Designing a minibinder against a PPC domain protein

The target is a PPC domain-containing protein from the bacterial family Desulfovibrionaceae. Its binding site spans helix, strand and loop, and mixes acidic and basic side chains with exposed backbone.

Target sequence: MIVSEGRLGRVFVLRLGDGDRLPDAIEDFARTRGVEAALVAALGGLENGRLVTGPEDGRTMPPTAMLTAIDAVHEAAAVGTLFPGPDGTPRLHMHAALGRKGETKTGCVRPGLDVWKIFEVVVIEITGTDLARAKDPETGFELLGRKHG

Starting minibinder, 66 residues: LSEVPNPEQLAKMFVMIAEAMAKGMSYMETVDMVIEEFKDQLEPSTIKRQANRIIRALEELEEENQ

The predicted pose of the binder on its target:
């Protein structure tokens, strides 16, 4: 277990517009406003893109991601964490549940999803943590760990 | 402003995006460049959606070819 105690910082409420892409729009906002770490909660319409719906085999390293196409409008709820990536820029790790016609697909939005009309986002800044994402040699994932500087 | 790109606009968008991605430009840099080029011709959401479609298609082709 890795633990880093922080404090609440600024709170931002964003409305993303039609055609904005996740996670990029939130990462760019964070970079522009100097938000290094945050809890992100969001909901709205998402369409068009791909969702990572798990590894094909949990015993293969590095795992091969399963990608599920999203090619229609979905009702979405999402939660994520924002921390500095390997290059020092804000990196959003977000999972979304995408509902359509009574079925739900859940996974990571990293490959990209387009906002349909409106996506409401609350960013709760975290200050004073010493955490960042670094590429893990075994998994190839950008894992949350302690900064070295 | 139009909400539908014509074939000439689509071809130009495709070339611009393909070149930007080959140079290693970020998603936001690429989309901002395309918006700047077409802001006087197309609605902003039209530009974003079309750029996203092209970027996604090129990303998928790269995955298939390594």
């Amino acid at each position: 277990m890795i633990v880093s105690e922080g404090r609440l910082g600024r709170v931002f409420v964003l409305r993303l517009g039609d055609g904005d892409r996740l996670p990029d729009a939130i990462e760019d906002f964070a970079r522009t406003r100097g938000v290094e770490a945050a809890l992100v909660a969001a909901l709205g319409g998402l369409e068009n893109g791909r969702l990572v719906t798990g590894p094909e085999d949990g015993r293969t390293m590095p795992p091969t991601a399963m990608l599920t196409a999203i090619d229609a409008v979905h009702e979405a709820a999402a939660v994520g964490t924002l921390f500095p990536g390997p290059d020092g820029t804000p990196r959003l790790h977000m999972h979304a549940a995408l509902g359509r016609k009574g079925e739900t697909k859940t996974g990571c939005v990293r490959p990209g999803l387009d906002v349909w009309k409106i996506f409401e986002v609350v960013v709760i800044e975290i200050t004073g943590t010493d955490l960042a994402r670094a590429k893990d040699p075994e998994t190839g994932f950008e894992l949350l760990g302690r900064k070295h500087g | 402003l139009s909400e539908v790109p014509n074939p000439e606009q689509l071809a130009k968008m495709f070339v611009m995006i393909a070149e930007a991605m080959a140079k290693g430009m970020s998603y936001m840099e690429t989309v901002d460049m395309v918006i700047e080029e077409f802001k006087d011709q197309l609605e902003p959401s039209t530009i974003k959606r079309q750029a996203n479609r092209i970027i996604r298609a090129l990303e998928e082709l790269e995955e298939e070819n390594q």

All structures and binding effects described here come from computation, not from measurement. At the start, Y27 and M28 of the binder's helix 2 lie against target R21, D24 and D28, while its helix 3 runs from target D18 across to R50. Each mutant is made from, and compared with, the best design so far, called the template. Mutations are always in the binder.

1. The binder bearing Y27L+N52L is predicted to engage the target far less tightly than the template does. In the template, Y27 rests against target R21 and D24, while N52 on helix 3 hydrogen-bonds to target D114 and the G19 backbone. Leucine offers neither an aromatic ring nor a polar group, so it probably suits this charged patch poorly. The mutant cannot be placed reliably on the target, and the two losses cannot be weighed separately.

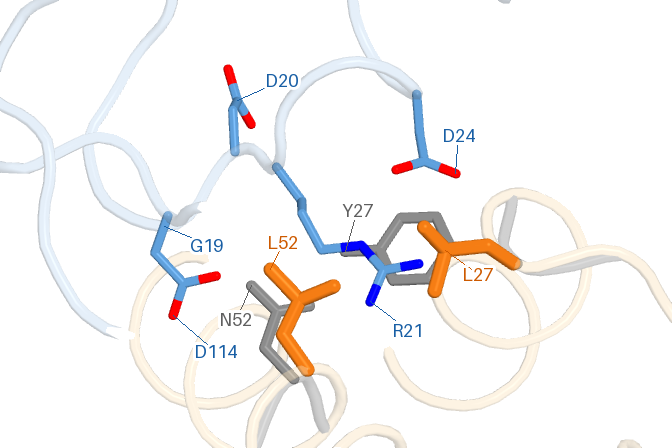
N52L and Y27L laid onto the template's pose near target G19, R21, D24 and D114, with old side chains gray, new ones orange and target residues blue. Each close-up shows one of several predicted models, with close polar atoms joined by dashes; only those that persist from model to model count as bonds in the text.

2. Relative to the template, M28H+E60Y weakens the modelled association. Binder M28 lies against target D28, and E60 on helix 3 only grazes target R50. Both flexible side chains become rigid rings, and a negative charge near the arginine disappears. Either change could matter, but the mutant's position is too uncertain to show which.

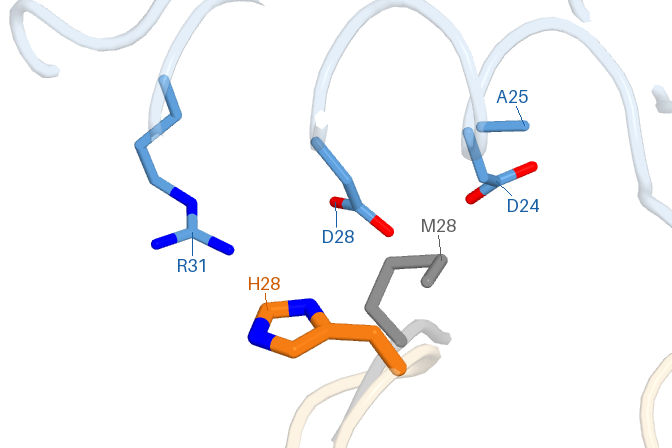
M28H beside target D24, A25, D28 and R31.

3. Y27R+E63D is expected to bind far worse than the template. Replacing Y27 with arginine puts a positive charge beside target R21, which may repel it despite the nearby target D24. Binder E63 forms a salt bridge with target R50, and aspartate keeps that charge on a shorter arm. No dependable complex emerges, so repulsion and lost reach are only possible explanations.

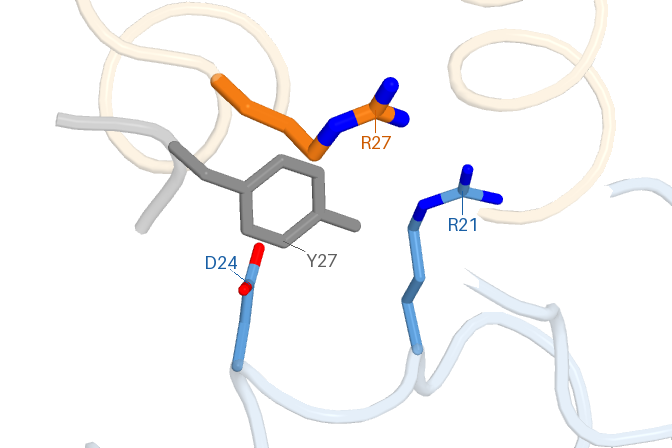
Y27R beside target R21 and D24.

4. With E3K+M33L, the computed interface is better than that of the template. Binder position 3 is in a loop and position 33 in helix 2, and neither holds a steady contact with the target before or after. The contacts at these positions therefore do not explain the gain, though an indirect effect on overall charge or helix packing is conceivable. This mutant becomes the template.

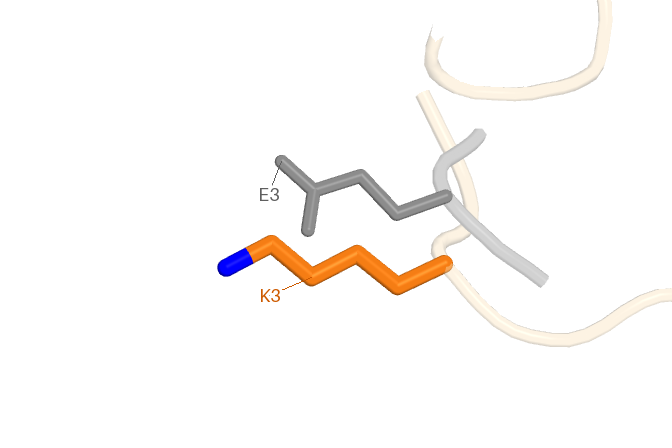
E3K, with no target residue close enough to be drawn.

5. When introduced into this binder, S26G+M28F impairs predicted binding. Loop position 26 makes no lasting target contact as either serine or glycine. At position 28, phenylalanine keeps the contact with target D28 and adds one with D24, so lost contact does not explain the drop. Perhaps the ring sits awkwardly against two carboxylates in this arrangement, or glycine loosens the loop. The template is unchanged.

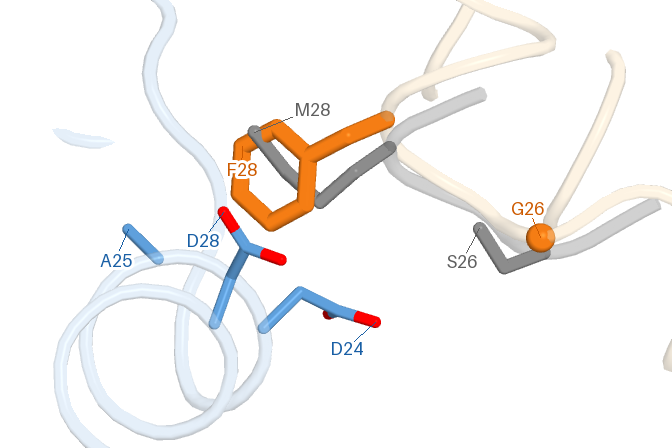
M28F and S26G, shown with target D24, A25 and D28.

6. In the model, E59N+E60R hurts binding. In the current template, these helix 3 glutamates each form a salt bridge, E59 with target R21 and E60 with target R50. Neutral N59 loses its hold on the target, and R60 brings a positive charge close to R50. The likely lesson is that the target's arginines favor acidic partners, although neither mutation is tested alone.

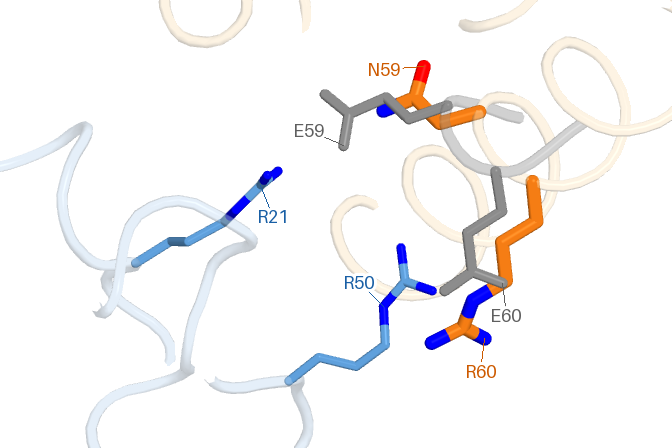
E60R and E59N, shown with target R21 and R50.

7. The binder bearing N52K+I55Y is computed to hold the target far less tightly than the template does. The amide of binder N52 can both donate and accept hydrogen bonds where it meets target G19 and D114, whereas lysine is longer and only donates. Binder I55, a turn further along, just brushes target R21. The larger replacements may crowd this spot, but there is no trustworthy model of the mutant complex to confirm it.

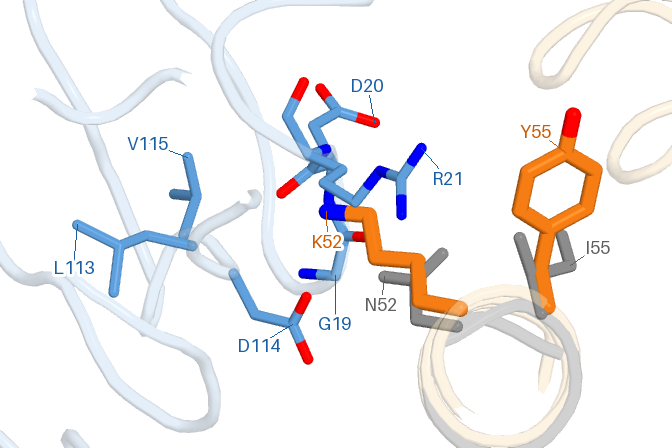
N52K and I55Y laid onto the template's pose near target G19, R21 and D114.

8. Relative to the template, I55V+E59P weakens the predicted association, and the binder's placement becomes uncertain. Valine trims a side chain that has only a glancing contact with target R21. Proline removes the salt bridge from E59 to that same arginine and, lacking a backbone amide hydrogen, tends to disrupt helices. Chemistry makes proline a natural suspect, but the pair does not isolate it.

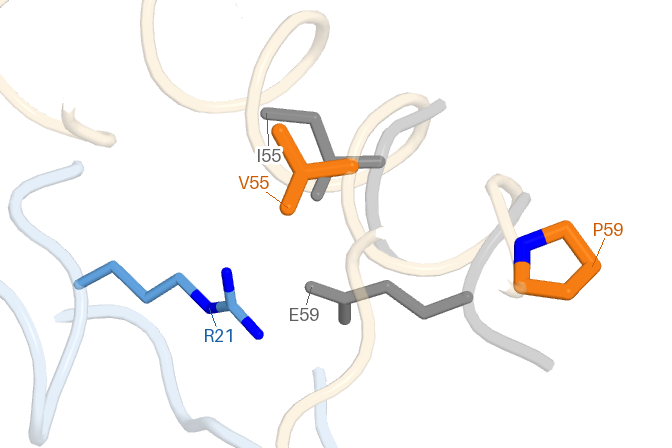
E59P and I55V beside target R21.

9. M28R+R56L is predicted to bind far worse than the template. Binder R56 on helix 3 hydrogen-bonds to the backbone of target N48 and lies over G49, and a leucine side chain cannot make that bond. Arginine at position 28 looks like a natural partner for target D28, yet no well-defined complex results. A plausible charge pair is evidently not enough to carry this combination.

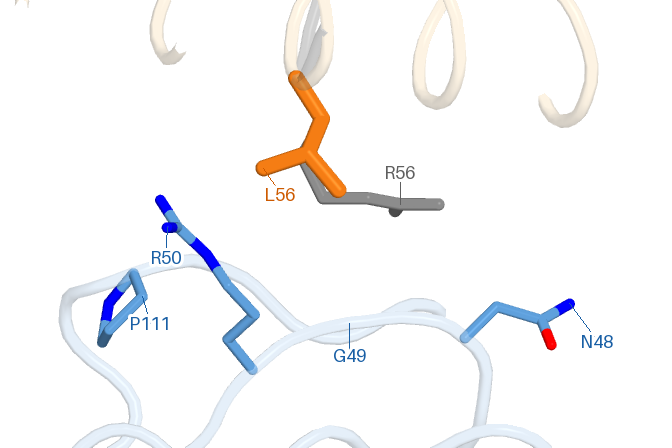
R56L laid onto the template's pose near target N48, G49, R50 and P111.

10. With R49M+R56K+E60L, the modelled interface is far poorer than the template's. Binder R49, early in helix 3, forms salt bridges with target D18 and E47, while E60 pairs with target R50. Methionine and leucine erase both charges, and lysine may not reproduce the backbone bond made by R56. The new contacts cannot be assigned, but losing charge pairs at separate points along the helix is a reasonable explanation.

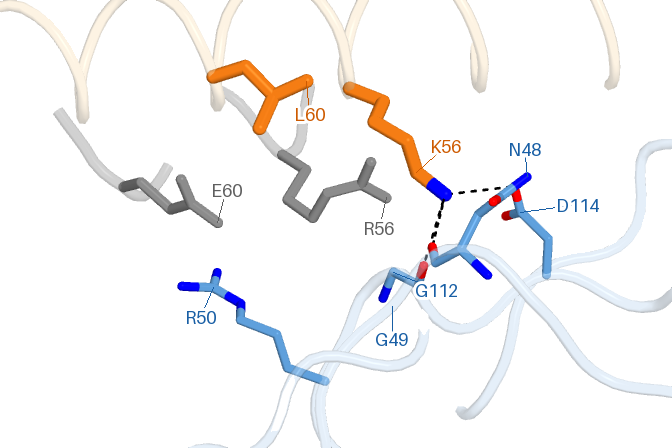
R56K and E60L, shown with target N48, G49, R50 and D114.

11. Introducing Y27F+S45Q+N52Q greatly impairs computed binding. Each mutation looks mild: Y27 loses its hydroxyl, and two polar residues stay polar but grow. However, binder S45 hydrogen-bonds to target D18, as N52 does to target G19 and D114, and such bonds depend closely on distance and angle. The mutant has no convincing placement, which suggests that chemical similarity is insufficient for at least one of these positions.

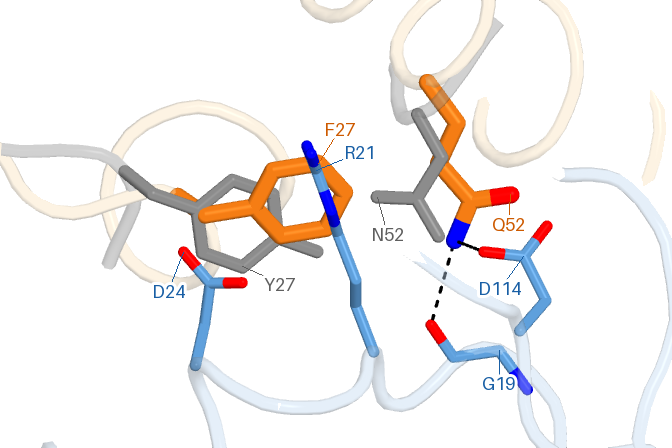
N52Q and Y27F, shown with target G19, R21, D24 and D114.

12. By prediction, R49Y+R56Y hurts binding severely. Tyrosine cannot replace the charge that binder R49 offers target D18 and E47. At position 56, a stiff ring may also struggle to follow arginine's path to the target N48 backbone. Both readings rest on the template's contacts, because the mutant's are unresolved.

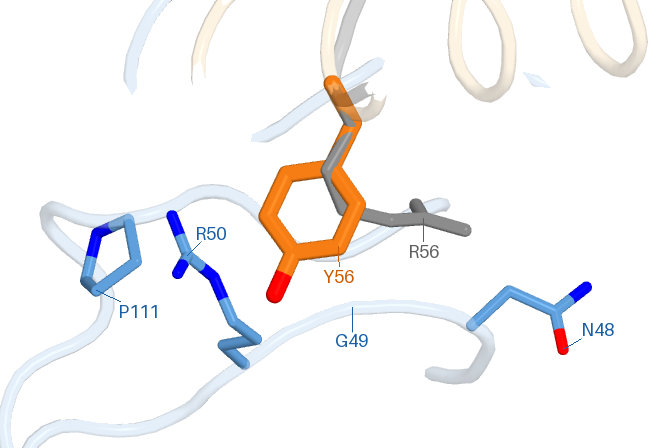
R56Y laid onto the template's pose near target N48, G49, R50 and P111.

13. The binder bearing R49K+R56Q+E63Y is predicted to engage the target about as tightly as the template does. K49 keeps the salt bridges with target D18 and E47, suggesting that positive charge is the main requirement there. Q56 finds different partners, leaning on target R50 and hydrogen-bonding to the P111 backbone, while Y63 gives up a salt bridge with R50. Binder R56 and E63 thus seem replaceable, although gains and losses may cancel. These mutations are not carried forward.

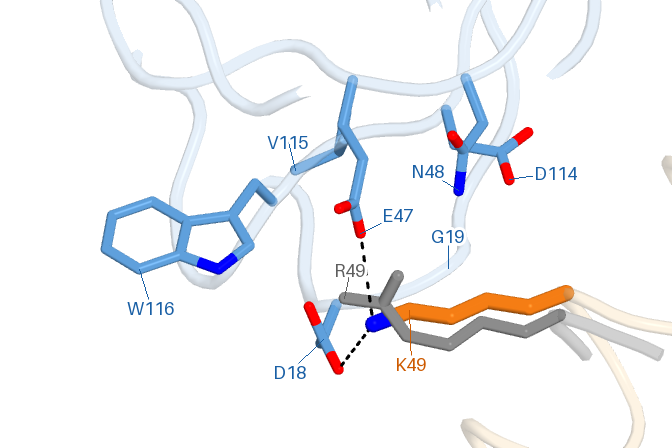
R49K, shown with target D18, G19, E47 and neighboring residues.

14. Relative to the template, I55V+E60L+E63D weakens the computed association. V55 skims target R21 much as isoleucine does. The clearer change is at target R50, which loses its salt bridges with both binder glutamates: L60 has no charge, and D63 is apparently too short. That loss probably outweighs a new contact between binder M28 and target D24.

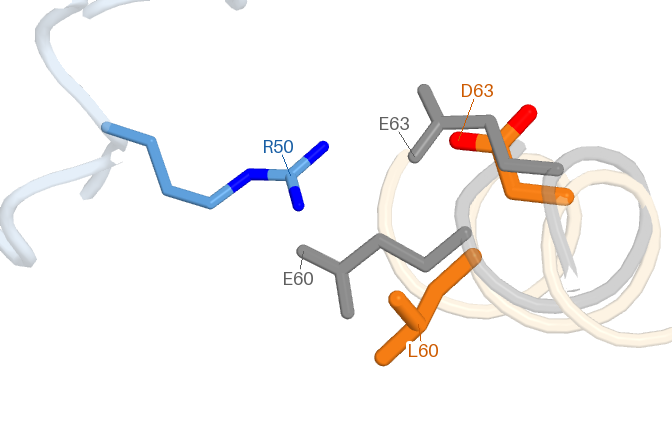
E60L and E63D beside target R50.

15. S26G+M28F+R56S is expected to bind far better than the template. S56 hydrogen-bonds to target R21, replacing arginine's contacts with target N48 and G49. F28 lies against target D20, A25 and D28, with a backbone hydrogen bond to D28, and G26 comes just within reach of target D28 and R31. Binder Y27 gains contacts with target A25 and D28 and a hydrogen bond to the R21 backbone, while binder S45 no longer rests on target D18. Mutant 5 differs only in retaining R56, so R56S makes the difference in this background, possibly by letting helix 2 settle closer. Its effect alone is unknown. All three mutations enter the template.

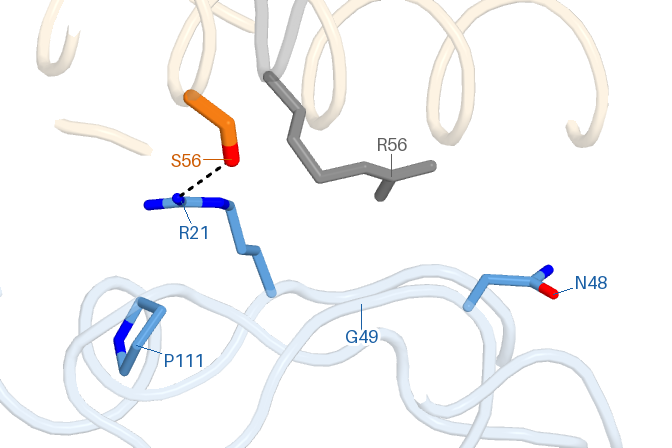
R56S, shown with target R21, N48, G49 and P111.

16. With P5A+P44Q, the predicted interface improves on the template's. Binder position 5 is in a loop and position 44 lies early in helix 3. Neither engages the target steadily before or after, so their contacts offer no explanation. Replacing prolines may subtly adjust the binder's backbone. Both mutations are carried forward.

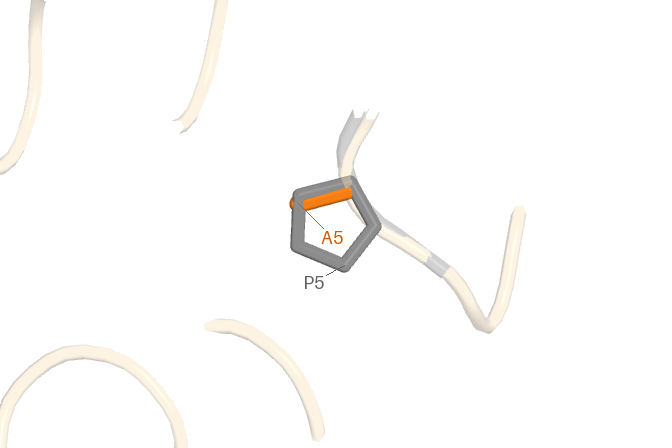
P5A, with no target residue near enough to be drawn.

17. When introduced into this binder, Y27N+K48Y greatly impairs modelled binding. Y27 now spreads across target R21, D24, A25 and D28, a surface that asparagine is probably too small to cover. Binder K48 on helix 3 forms a salt bridge with target D20, touches G19 and hydrogen-bonds to the D18 backbone, and tyrosine removes its charge. Either loss could explain why the mutant finds no clear position on the target.

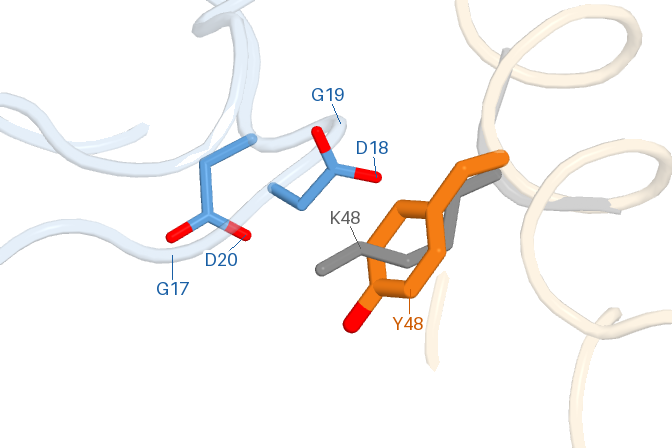
K48Y laid onto the template's pose near target G17, D18, G19 and D20.

18. In the model, G26S+Y27R+S56R hurts binding severely. Two mutations restore starting residues, removing the hydrogen bond from S56 to target R21, and the third again puts arginine in place of the tyrosine beside R21. The mutant's contacts cannot be read reliably. The outcome agrees with mutant 3 and with the contrast between mutants 5 and 15, so both new arginines may contribute.

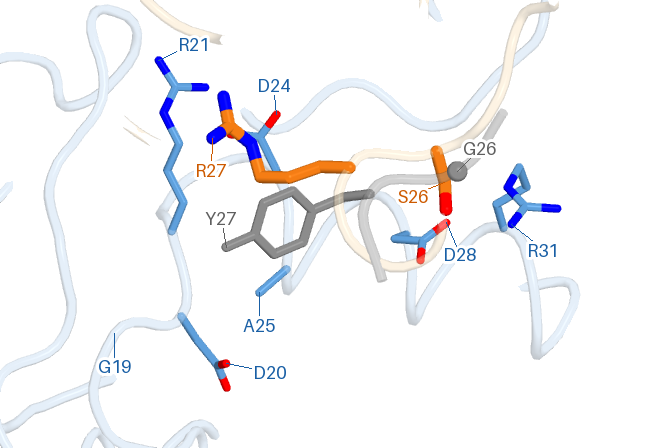
Y27R and G26S laid onto the template's pose near target R21, D24, A25, D28 and R31.

19. The binder bearing S56Y+E60W is predicted to engage the target far less tightly than the template does. Y56 touches target R21, N48 and G49 and hydrogen-bonds to D114 and the G112 backbone, but serine's bond to R21 is gone. W60 rests on target R50 without the former salt bridge, and binder I55 loses its packing against R21. The added contacts apparently do not repay what is lost at the target's arginines, and the template stands.

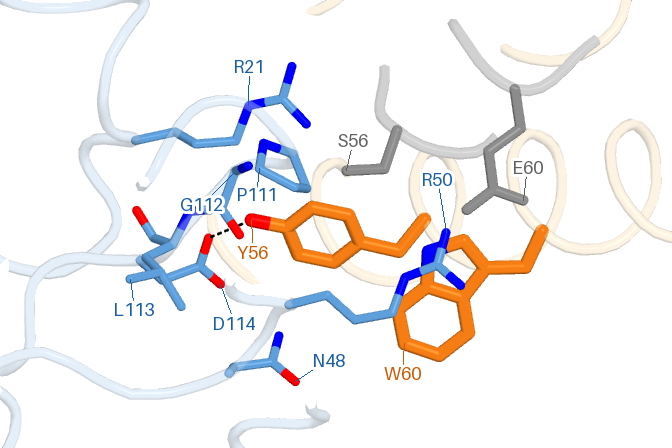
S56Y and E60W, shown with target R21, N48, R50, G112 and D114.

The best design overall is mutant 16, which carries E3K+P5A+S26G+M28F+M33L+P44Q+R56S. It is predicted to bind far better than the starting design, and its interface is modelled with confidence.

Final sequence: LSKVANPEQLAKMFVMIAEAMAKGMGYFETVDLVIEEFKDQLEQSTIKRQANRIISALEELEEENQ

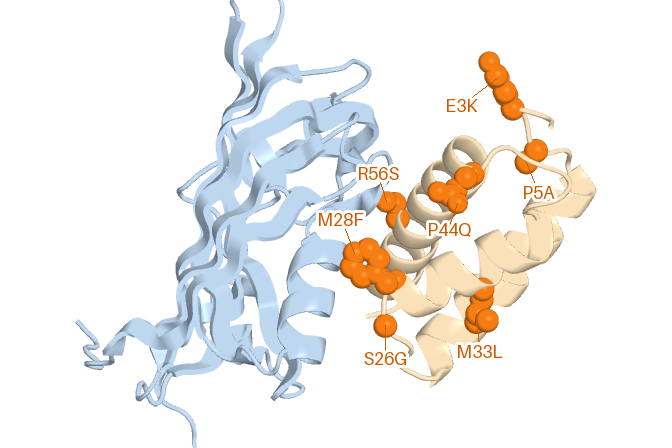
The whole final complex, with the target pale blue, the binder pale orange and the side chains that differ from the start as orange spheres.

For this target, the predictions favor aromatic residues on helix 2 and matched charges along helix 3. Binder Y27 covers target R21, D24, A25 and D28, with F28 beside it. On helix 3, they favor positive side chains at 48 and 49, facing target D20, D18 and E47, with either arginine or lysine plausible at 49. Further along, they favor glutamates at 59 and 60, facing target R21 and R50. Between these charges, compact residues appear to fit best: asparagine at 52 for target G19 and D114, and serine at 56 for target R21, which binder I55 also touches.

The predictions argue against replacing Y27 or N52, removing or reversing the paired charges, putting tyrosine at 56, or placing proline within helix 3, although all these warnings come from combined mutations. They also favor judging residues in context: G26 with F28 comes out ahead only when S56 accompanies them, added contacts do not guarantee a gain, and positions outside the interface can still improve predicted binding.